The starting design was a 115-residue nanobody (VHH) modelled against a largely helical patch of a bacterial HEAT repeat domain-containing protein. All structures and binding outcomes here are predictions drawn from a computed interface, not measurements.

Target sequence: MMQASRNNLWLSKLTKIDLYQLIEEVKAGNSDAIAKATLFVAHESFGLWHNRARAKLCRHFKNHPPARENCDQMIDAVIQRLIDGRFSEQFIDQLSMAIRLDPKRMHAAAIAALTSEKAYVRRYAEQVIHILNSSSKAQLH

Starting nanobody sequence: QLQLVESGGGLVQAGGSMRLSCAASRNTSDDVMGWHRQAPGKQRELVAKIIEKFTAYADSVKGRFTISRDNTKNTVYLQMNSLKVEDTAVYYCAAVLTETRPRYWGQGTQVTVSS

The predicted pose of the binder on its target:
């Protein structure tokens, strides 16, 4: 997609009402909404309800994956956030989605995060590894 | 059974640049690769790491150092710019295998930054 802005300022202008509408349109299978939600999940934005909306979208995409390109964009962002330690309290839903969509890449990302200087990053990395090791691939789906 | 060989260290004046290389004895494209350093009397600390296209850096080197890799040569690089005297250390290449978790170290290469 060549239409994304460099800093995606329009994403930070999304209000709570805009985000409710986006989530409902995604649940309805609207392709433009799915593309917009992919950008919203994959890029940084700040605003009221943004972290909660991102978590809701990730819970939805975990069980209703979009096209592979959309999945890859979101997984890339989740990996970068984990490695950098740049995430909020609702990051677990992003991790859960990414683990479901690509467990091999998330295992490698968790191994990388184990070397973090930040204790909370290492704890999240250990949890990802625990989830992947304690479950067969069939259990993770 | 993984061997890592660092090269490119030496003496450089403050403000200068230097590139370190780490040649691996086999393909490490799926592994976490990184650079650590140890100054005299200090504990070894992480400098930079890379997995796939994703990188992370210690705060003390962000904006000055860049980690990269060339998977066709099984080589990882550390480009060090705007070097400071406090960057003086022995630099070690490291690998963590994603499937087995052992950590492998090179023998290290000395970087000395003079004022």
């Amino acid at each position: 997609m060549m239409q994304a802005s460099r800093n995606n300022l329009w994403l930070s202008k999304l209000t709570k009402i805009d985000l409710y509408q986006l989530i409902e349109e995604v649940k309805a299978g609207n392709s433009d909404a799915i593309a917009k939600a992919t950008l919203f999940v994959a890029h940084e934005s700040f605003g009221l309800w943004h972290n909660r909306a991102r978590a809701k979208l990730c819970r939805h995409f975990k069980n209703h994956p979009p096209a592979r390109e959309n999945c890859d964009q979101m997984i890339d962002a989740v990996i970068q956030r984990l490695i950098d330690g740049r995430f909020s309290e609702q990051f677990i839903d992003q991790l859960s989605m990414a683990i479901r969509l690509d467990p091999k890449r998330m295992h490698a990302a968790a191994i990388a995060a184990l070397t973090s200087e930040k204790a909370y990053v290492r704890r999240y990395a250990e949890q990802v590894i625990h989830i992947l090791n304690s479950s067969s691939k069939a259990q993770l789906h | 059974q993984l061997q890592l060989v660092e090269s490119g260290g030496g003496l450089v004046q403050a403000g200068g640049s230097m590139r370190l290389s780490c040649a691996a004895s086999r393909n490490t494209s799926d592994d976490v690769m990184g650079w650590h350093r140890q100054a005299p009397g200090k504990q070894r600390e992480l400098v930079a790491k890379i997995i796939e296209k994703f990188t992370a850096y210690a705060d003390s080197v962000k904006g000055r150092f860049t980690i990269s890799r060339d998977n066709t040569k099984n080589t990882v690089y550390l480009q060090m710019n705007s070097l400071k005297v406090e960057d003086t250390a022995v630099y070690y290449c490291a690998a963590v295998l994603t499937e087995t978790r052992p950590r492998y170290w090179g023998q290290g290469t000395q970087v000395t930054v003079s004022s």

Residues are numbered sequentially along each chain, not by an antibody scheme. In the binder's CDR2, Phe54 lay against target Asp76, Ile79, Gln80 and Ile83, and Ile51 against target Ala108 and Ala112. Binder Glu52 and Lys53 formed salt bridges with target Arg105 and Asp76, respectively, while binder Lys49 touched target Ala112 and hydrogen-bonded to its backbone and to target Thr115.

Target Ile111 was met by Val32 from CDR1, which also reached target Ala112, and by Val96 and Arg101 from CDR3. Thr98 of CDR3 rested on target Ala108, and framework Leu46 on target Thr115.

## Variant 1: Phe54 to Tyr

Mutating phenylalanine 54 to tyrosine in CDR2 was predicted to be tolerated, with about the same rank as the starting design. The ring kept target Asp76 and Ile79, exchanged Gln80 and Ile83 for Arg105, and gained hydrogen bonds to Asp76 and Arg105. A backbone hydrogen bond also appeared between binder Leu46 and target Glu117. The polar gains may have only offset the altered packing and the cost of removing water from the hydroxyl. Phe54 was retained.

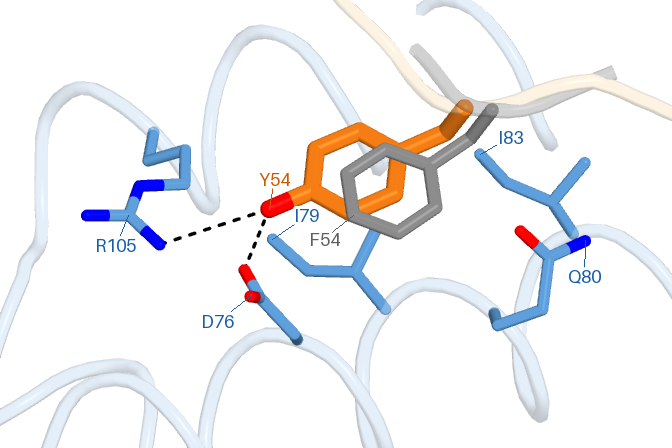
Phenylalanine 54 (gray) to tyrosine (orange), with target Asp76, Ile79, Gln80, Ile83 and Arg105 in blue. Each close-up shows one of several predicted models, with close polar atoms joined by dashes; the discussion ignores those that don't recur across predictions.

## Variant 2: Glu52 to Trp

Changing glutamate 52 to tryptophan in CDR2 was predicted to strengthen binding. The salt bridge with target Arg105 gave way to packing against both Arg105 and Ala108, and binder Thr98 gained contact with target Ile111. A broad indole ring can cover an arginine and an adjacent methyl group together, which was plausibly worth more than a charge pair competing with water. This variant became the running best.

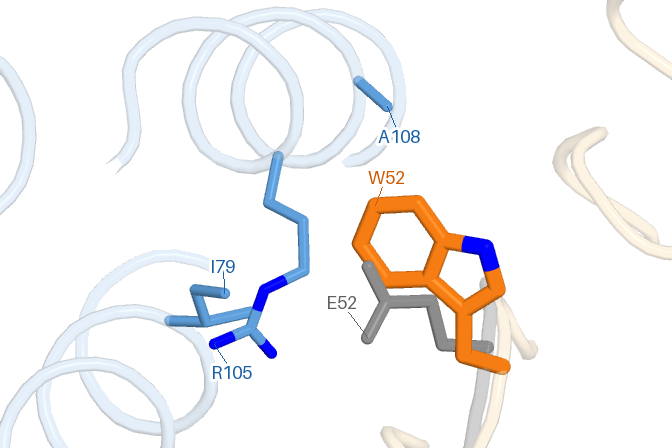
Glutamate 52 to tryptophan, with target Ile79, Arg105 and Ala108.

## Variant 3: Arg101 to Leu

The mutation of arginine 101 to leucine in CDR3 ranked lower than the running best. Both side chains lay against target Ile111, so the contacts did not explain the difference. Although leucine would seem a natural partner for isoleucine, it lacks arginine's length and charge, either of which may have mattered. Arg101 stayed.

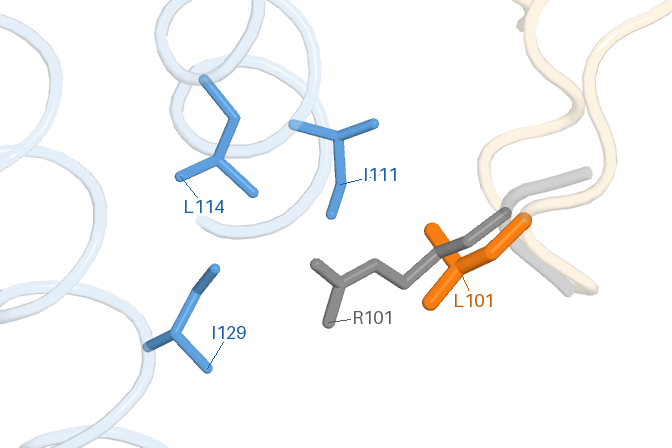
Arginine 101 to leucine, with target Ile111, Leu114 and Ile129.

## Variant 4: Ile51 to Leu

With isoleucine 51 changed to leucine in CDR2, the nanobody was more likely to bind, by the model. In the running best, isoleucine touched only target Ala108, whereas leucine reached Ala112 as well. The two residues are isomers, and moving the branch one carbon farther from the backbone probably gave a better fit over these alanines, which sit one helical turn apart. Leu51 was carried forward with Trp52.

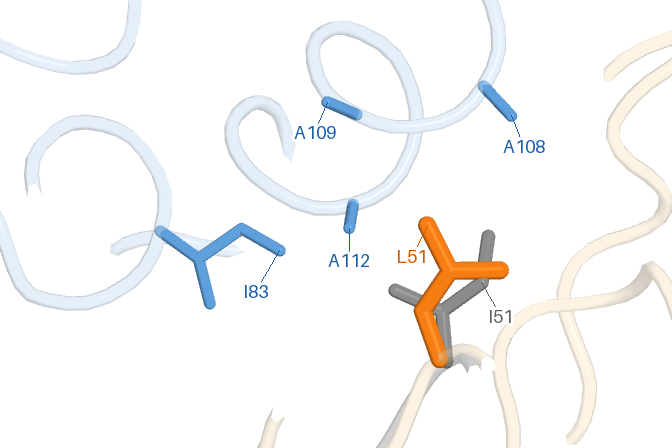
Isoleucine 51 to leucine, with target Ile83, Ala108, Ala109 and Ala112.

## Variant 5: Val96 to Tyr

Mutating valine 96 to tyrosine in CDR3 was predicted to be severely damaging. Valine had rested against target Ile111, but the variant could not be placed reliably on the target, leaving no new contacts to interpret. One possibility is that the aromatic ring was too large for the space beside that isoleucine. The running best was unchanged.

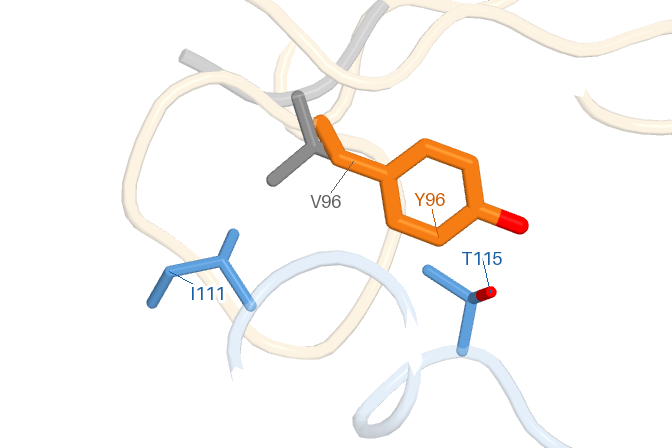
Valine 96 to tyrosine, with the variant overlaid on the earlier design's pose beside target Ile111 and Thr115.

## Variant 6: Thr98 to Val

The change of threonine 98 to valine in CDR3 was predicted to be advantageous. The target partners, Ala108 and Ile111, were the same before and after. Valine has nearly the shape of threonine but carries a methyl group in place of the hydroxyl, which likely suited these nonpolar neighbours better. Val98 joined Leu51 and Trp52 in the running best.

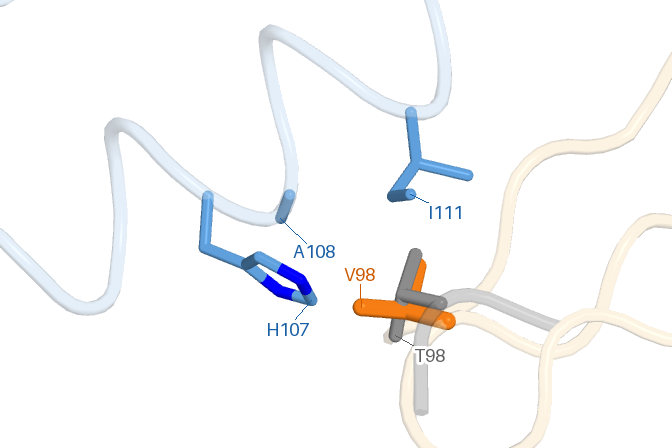
Threonine 98 to valine, with target His107, Ala108 and Ile111.

## Variant 7: Val98 to Met

Changing valine 98 to methionine gave a variant that ranked far lower. Methionine still met target Ala108 and Ile111, so no lost partner accounted for the drop. Its longer, more flexible chain may have been costly to fit and hold still where compact valine had sat. Val98 was kept.

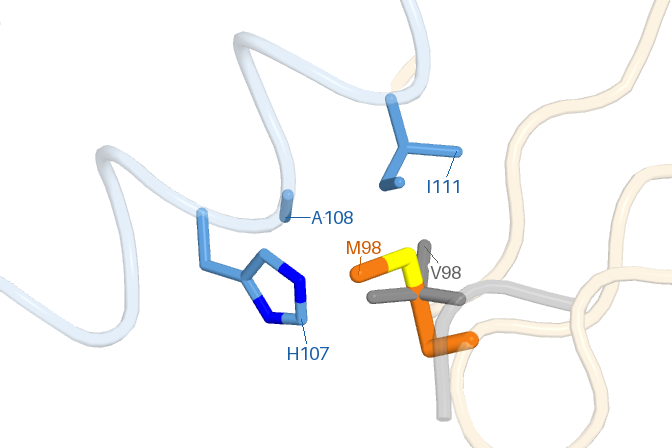
Valine 98 to methionine, with target His107, Ala108 and Ile111.

## Variant 8: Arg101 to Phe

Mutating arginine 101 to phenylalanine was predicted to weaken binding. The ring preserved the contact with target Ile111 and added one with target His107, so the contacts alone gave no reason for the decline. Taken with the leucine variant, this suggested that arginine supplied something that hydrophobic packing did not replace. The mutation was not adopted.

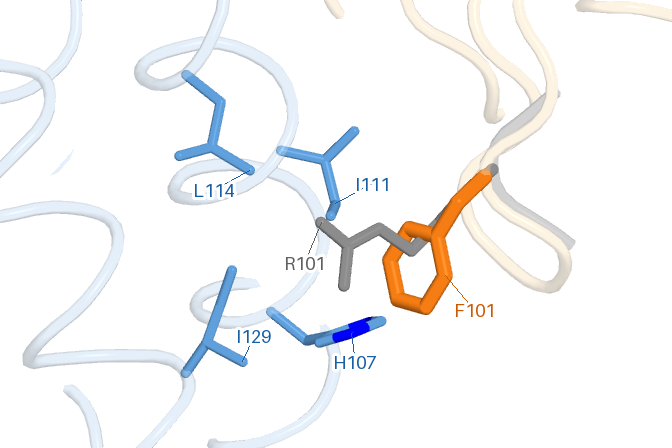
Arginine 101 to phenylalanine, with target His107, Ile111, Leu114 and Ile129.

## Variant 9: Val98 to Leu

After the mutation of valine 98 to leucine, the nanobody was less likely to bind, by the model, though the loss was smaller than with methionine. Target Ala108 and Ile111 again remained in contact. Since both larger hydrophobic residues and the polar threonine fell below valine, the position appeared to favor a side chain that was both compact and nonpolar. The running best retained valine.

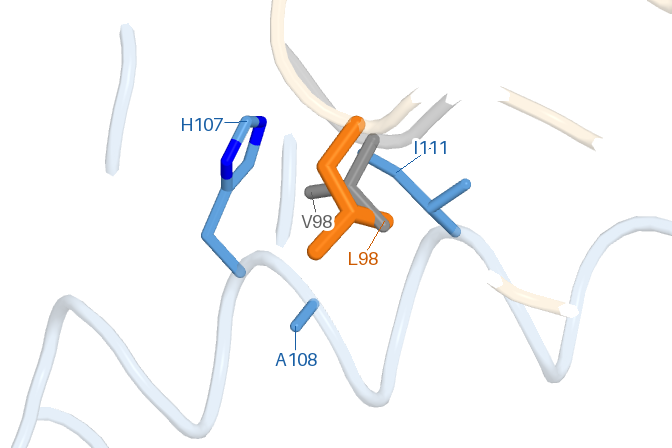
Valine 98 to leucine, with target His107, Ala108 and Ile111.

## Variant 10: Leu51 to Phe

Changing leucine 51 to phenylalanine was predicted to be damaging. Leucine by now touched target Ile83 as well as Ala108 and Ala112; the ring kept both alanines but traded Ile83 for Ala109. Elsewhere, binder Lys49 lost its hydrogen bond to the backbone of target Ala112, and binder Val32 exchanged target Ile111 for Thr115. Binder Lys53 and Phe54 gained packing against target Asp76 and Ile83, respectively. The extra bulk seemed to shift the surrounding interface at a net cost, and Leu51 was kept.

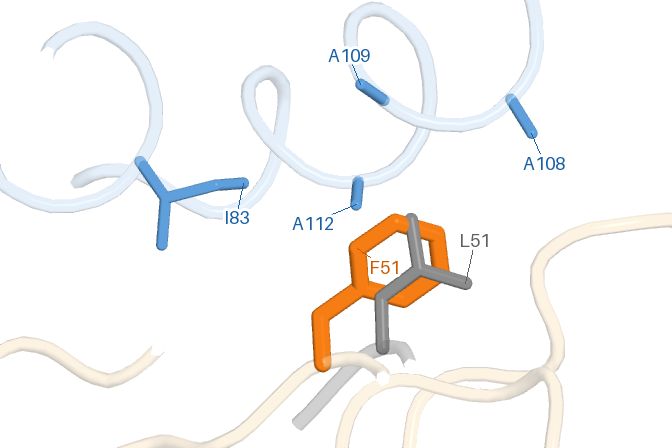
Leucine 51 to phenylalanine, with target Ile83, Ala108, Ala109 and Ala112.

## Variant 11: Trp52 to Glu

Reverting tryptophan 52 to glutamate lowered the design's rank. The salt bridge with target Arg105 returned, while the packing against Arg105 and Ala108 disappeared. This mirrored variant 2 and indicated that the predicted preference for tryptophan persisted with binder Leu51 and Val98 in place. Trp52 remained.

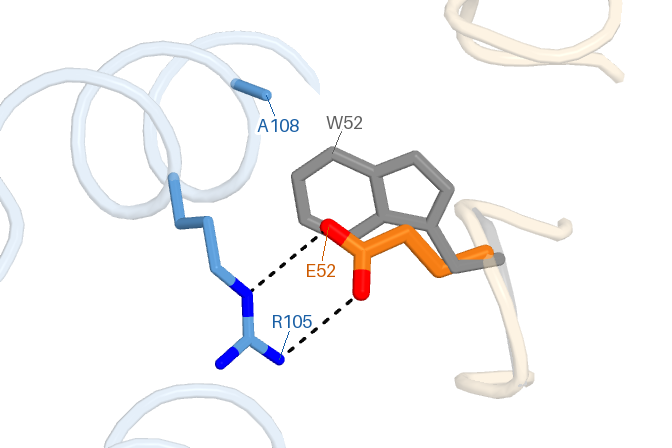
Tryptophan 52 to glutamate, with target Arg105 and Ala108.

## Variant 12: Arg101 to Val

The mutation of arginine 101 to valine was predicted to weaken binding greatly. Arginine had reached target Ile111, whereas valine made no consistent contact with the target. Leucine and phenylalanine had both kept that contact and cost less, so valine was probably too short to span the gap. The running best kept Arg101.

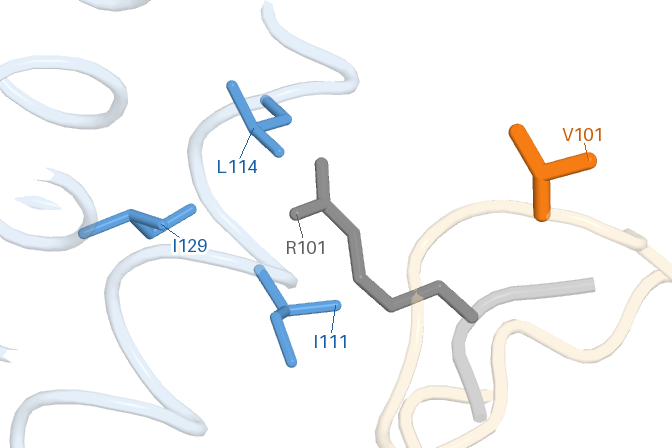
Arginine 101 to valine, with target Ile111, Leu114 and Ile129.

## Variant 13: Val32 to Phe

Mutating valine 32 to phenylalanine in CDR1 made binding far less likely, by the model. The side chain stayed on target Ala112 but left Ile111 for Thr115. Binder Leu51 also moved from target Ala112 to Ala109, and binder Ala56 lost its contact with target Ile83. As at binder position 51, a ring close to this helix appeared to displace its neighbours. Val32 was retained.

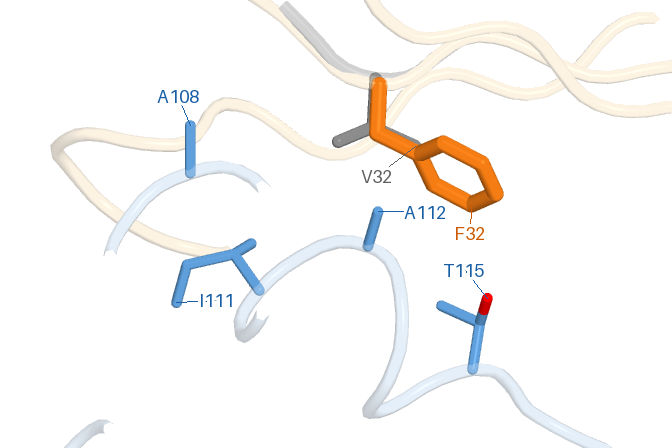
Valine 32 to phenylalanine, with target Ala108, Ile111, Ala112 and Thr115.

## Variant 14: Phe54 to Tyr in a new background

The change of phenylalanine 54 to tyrosine, now alongside binder Leu51, Trp52 and Val98, ranked about level with the running best. Tyrosine again hydrogen-bonded to target Asp76 and Arg105, and its ring kept Asp76 and Ile79 while exchanging Gln80 for Ile83. The added hydrogen bonds thus brought no clear predicted benefit in either background, and Phe54 stayed.

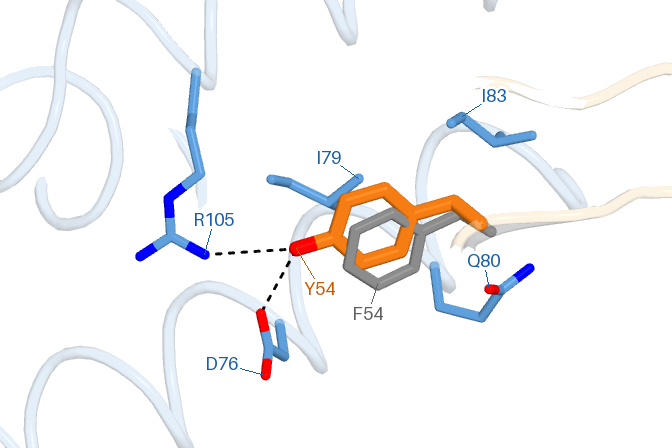
Phenylalanine 54 to tyrosine, with target Asp76, Ile79, Gln80, Ile83 and Arg105.

## Variant 15: Phe54 to Asn

Changing phenylalanine 54 to asparagine was predicted to be highly damaging. The ring's packing across target Asp76, Ile79 and Gln80 was replaced by a hydrogen bond to Gln80. Because tyrosine had been tolerated, the likely cause was the loss of a broad aromatic surface, more than the arrival of a polar group. The mutation was discarded.

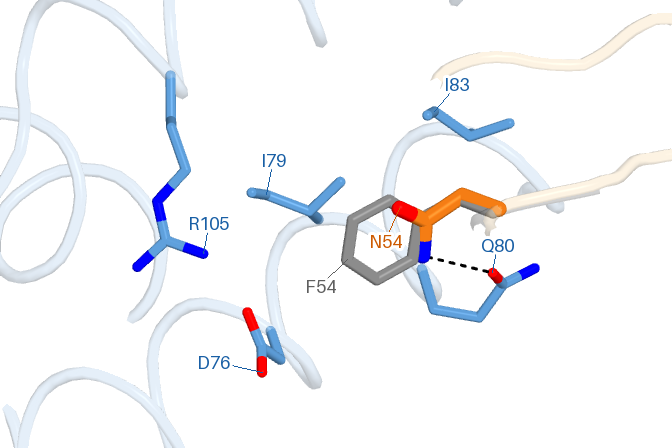
Phenylalanine 54 to asparagine, with target Asp76, Ile79, Gln80, Ile83 and Arg105.

## Variant 16: Trp52 to Leu

With tryptophan 52 mutated to leucine, the design ranked lower. Tryptophan had covered target Arg105 and Ala108, but leucine found no stable partner on the target. Hydrophobicity alone therefore seemed insufficient without the reach and flat face of the indole. Trp52 was kept.

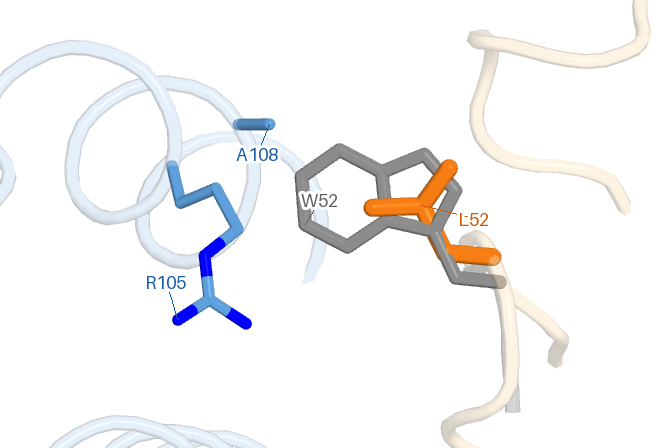
Tryptophan 52 to leucine, with target Arg105 and Ala108.

## Final design and predicted preferences

The best design overall was variant 6, which combined isoleucine 51 to leucine, glutamate 52 to tryptophan and threonine 98 to valine. It ranked far higher than the starting design, and its interface was predicted with confidence.

Final nanobody sequence: QLQLVESGGGLVQAGGSMRLSCAASRNTSDDVMGWHRQAPGKQRELVAKILWKFTAYADSVKGRFTISRDNTKNTVYLQMNSLKVEDTAVYYCAAVLVETRPRYWGQGTQVTVSS

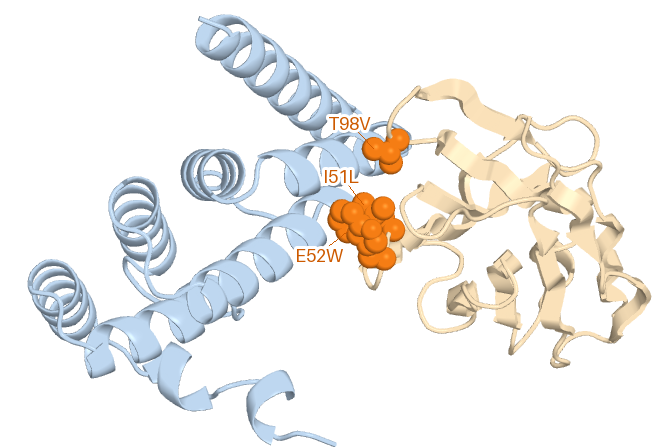
The whole final complex, with the target in pale blue, the binder in pale orange and the side chains that differ from the start as orange spheres.

The predictions favored a binder with two aromatic side chains in CDR2: tryptophan at 52, over target Arg105 and Ala108, and phenylalanine or tyrosine at 54, over target Asp76 and Ile79. At binder position 51 they favored leucine, spanning target Ile83, Ala108 and Ala112. Polar links surrounded this packing, from binder Lys49 to target Ala112 and Thr115, binder Lys53 to target Asp76, and the backbone of binder Thr55 to target Gln80. Their importance was untested, as was a possible repulsion between binder Lys62 and target Lys118.

Around target Ile111, the predictions favored compact valines at binder positions 32, 96 and 98, together with the long arginine at 101. They argued against aromatic bulk at 32, 51 and 96, longer or more polar side chains at 98, hydrophobic replacements at 101, and giving up the ring at 52 or 54, even in exchange for a salt bridge or hydrogen bond.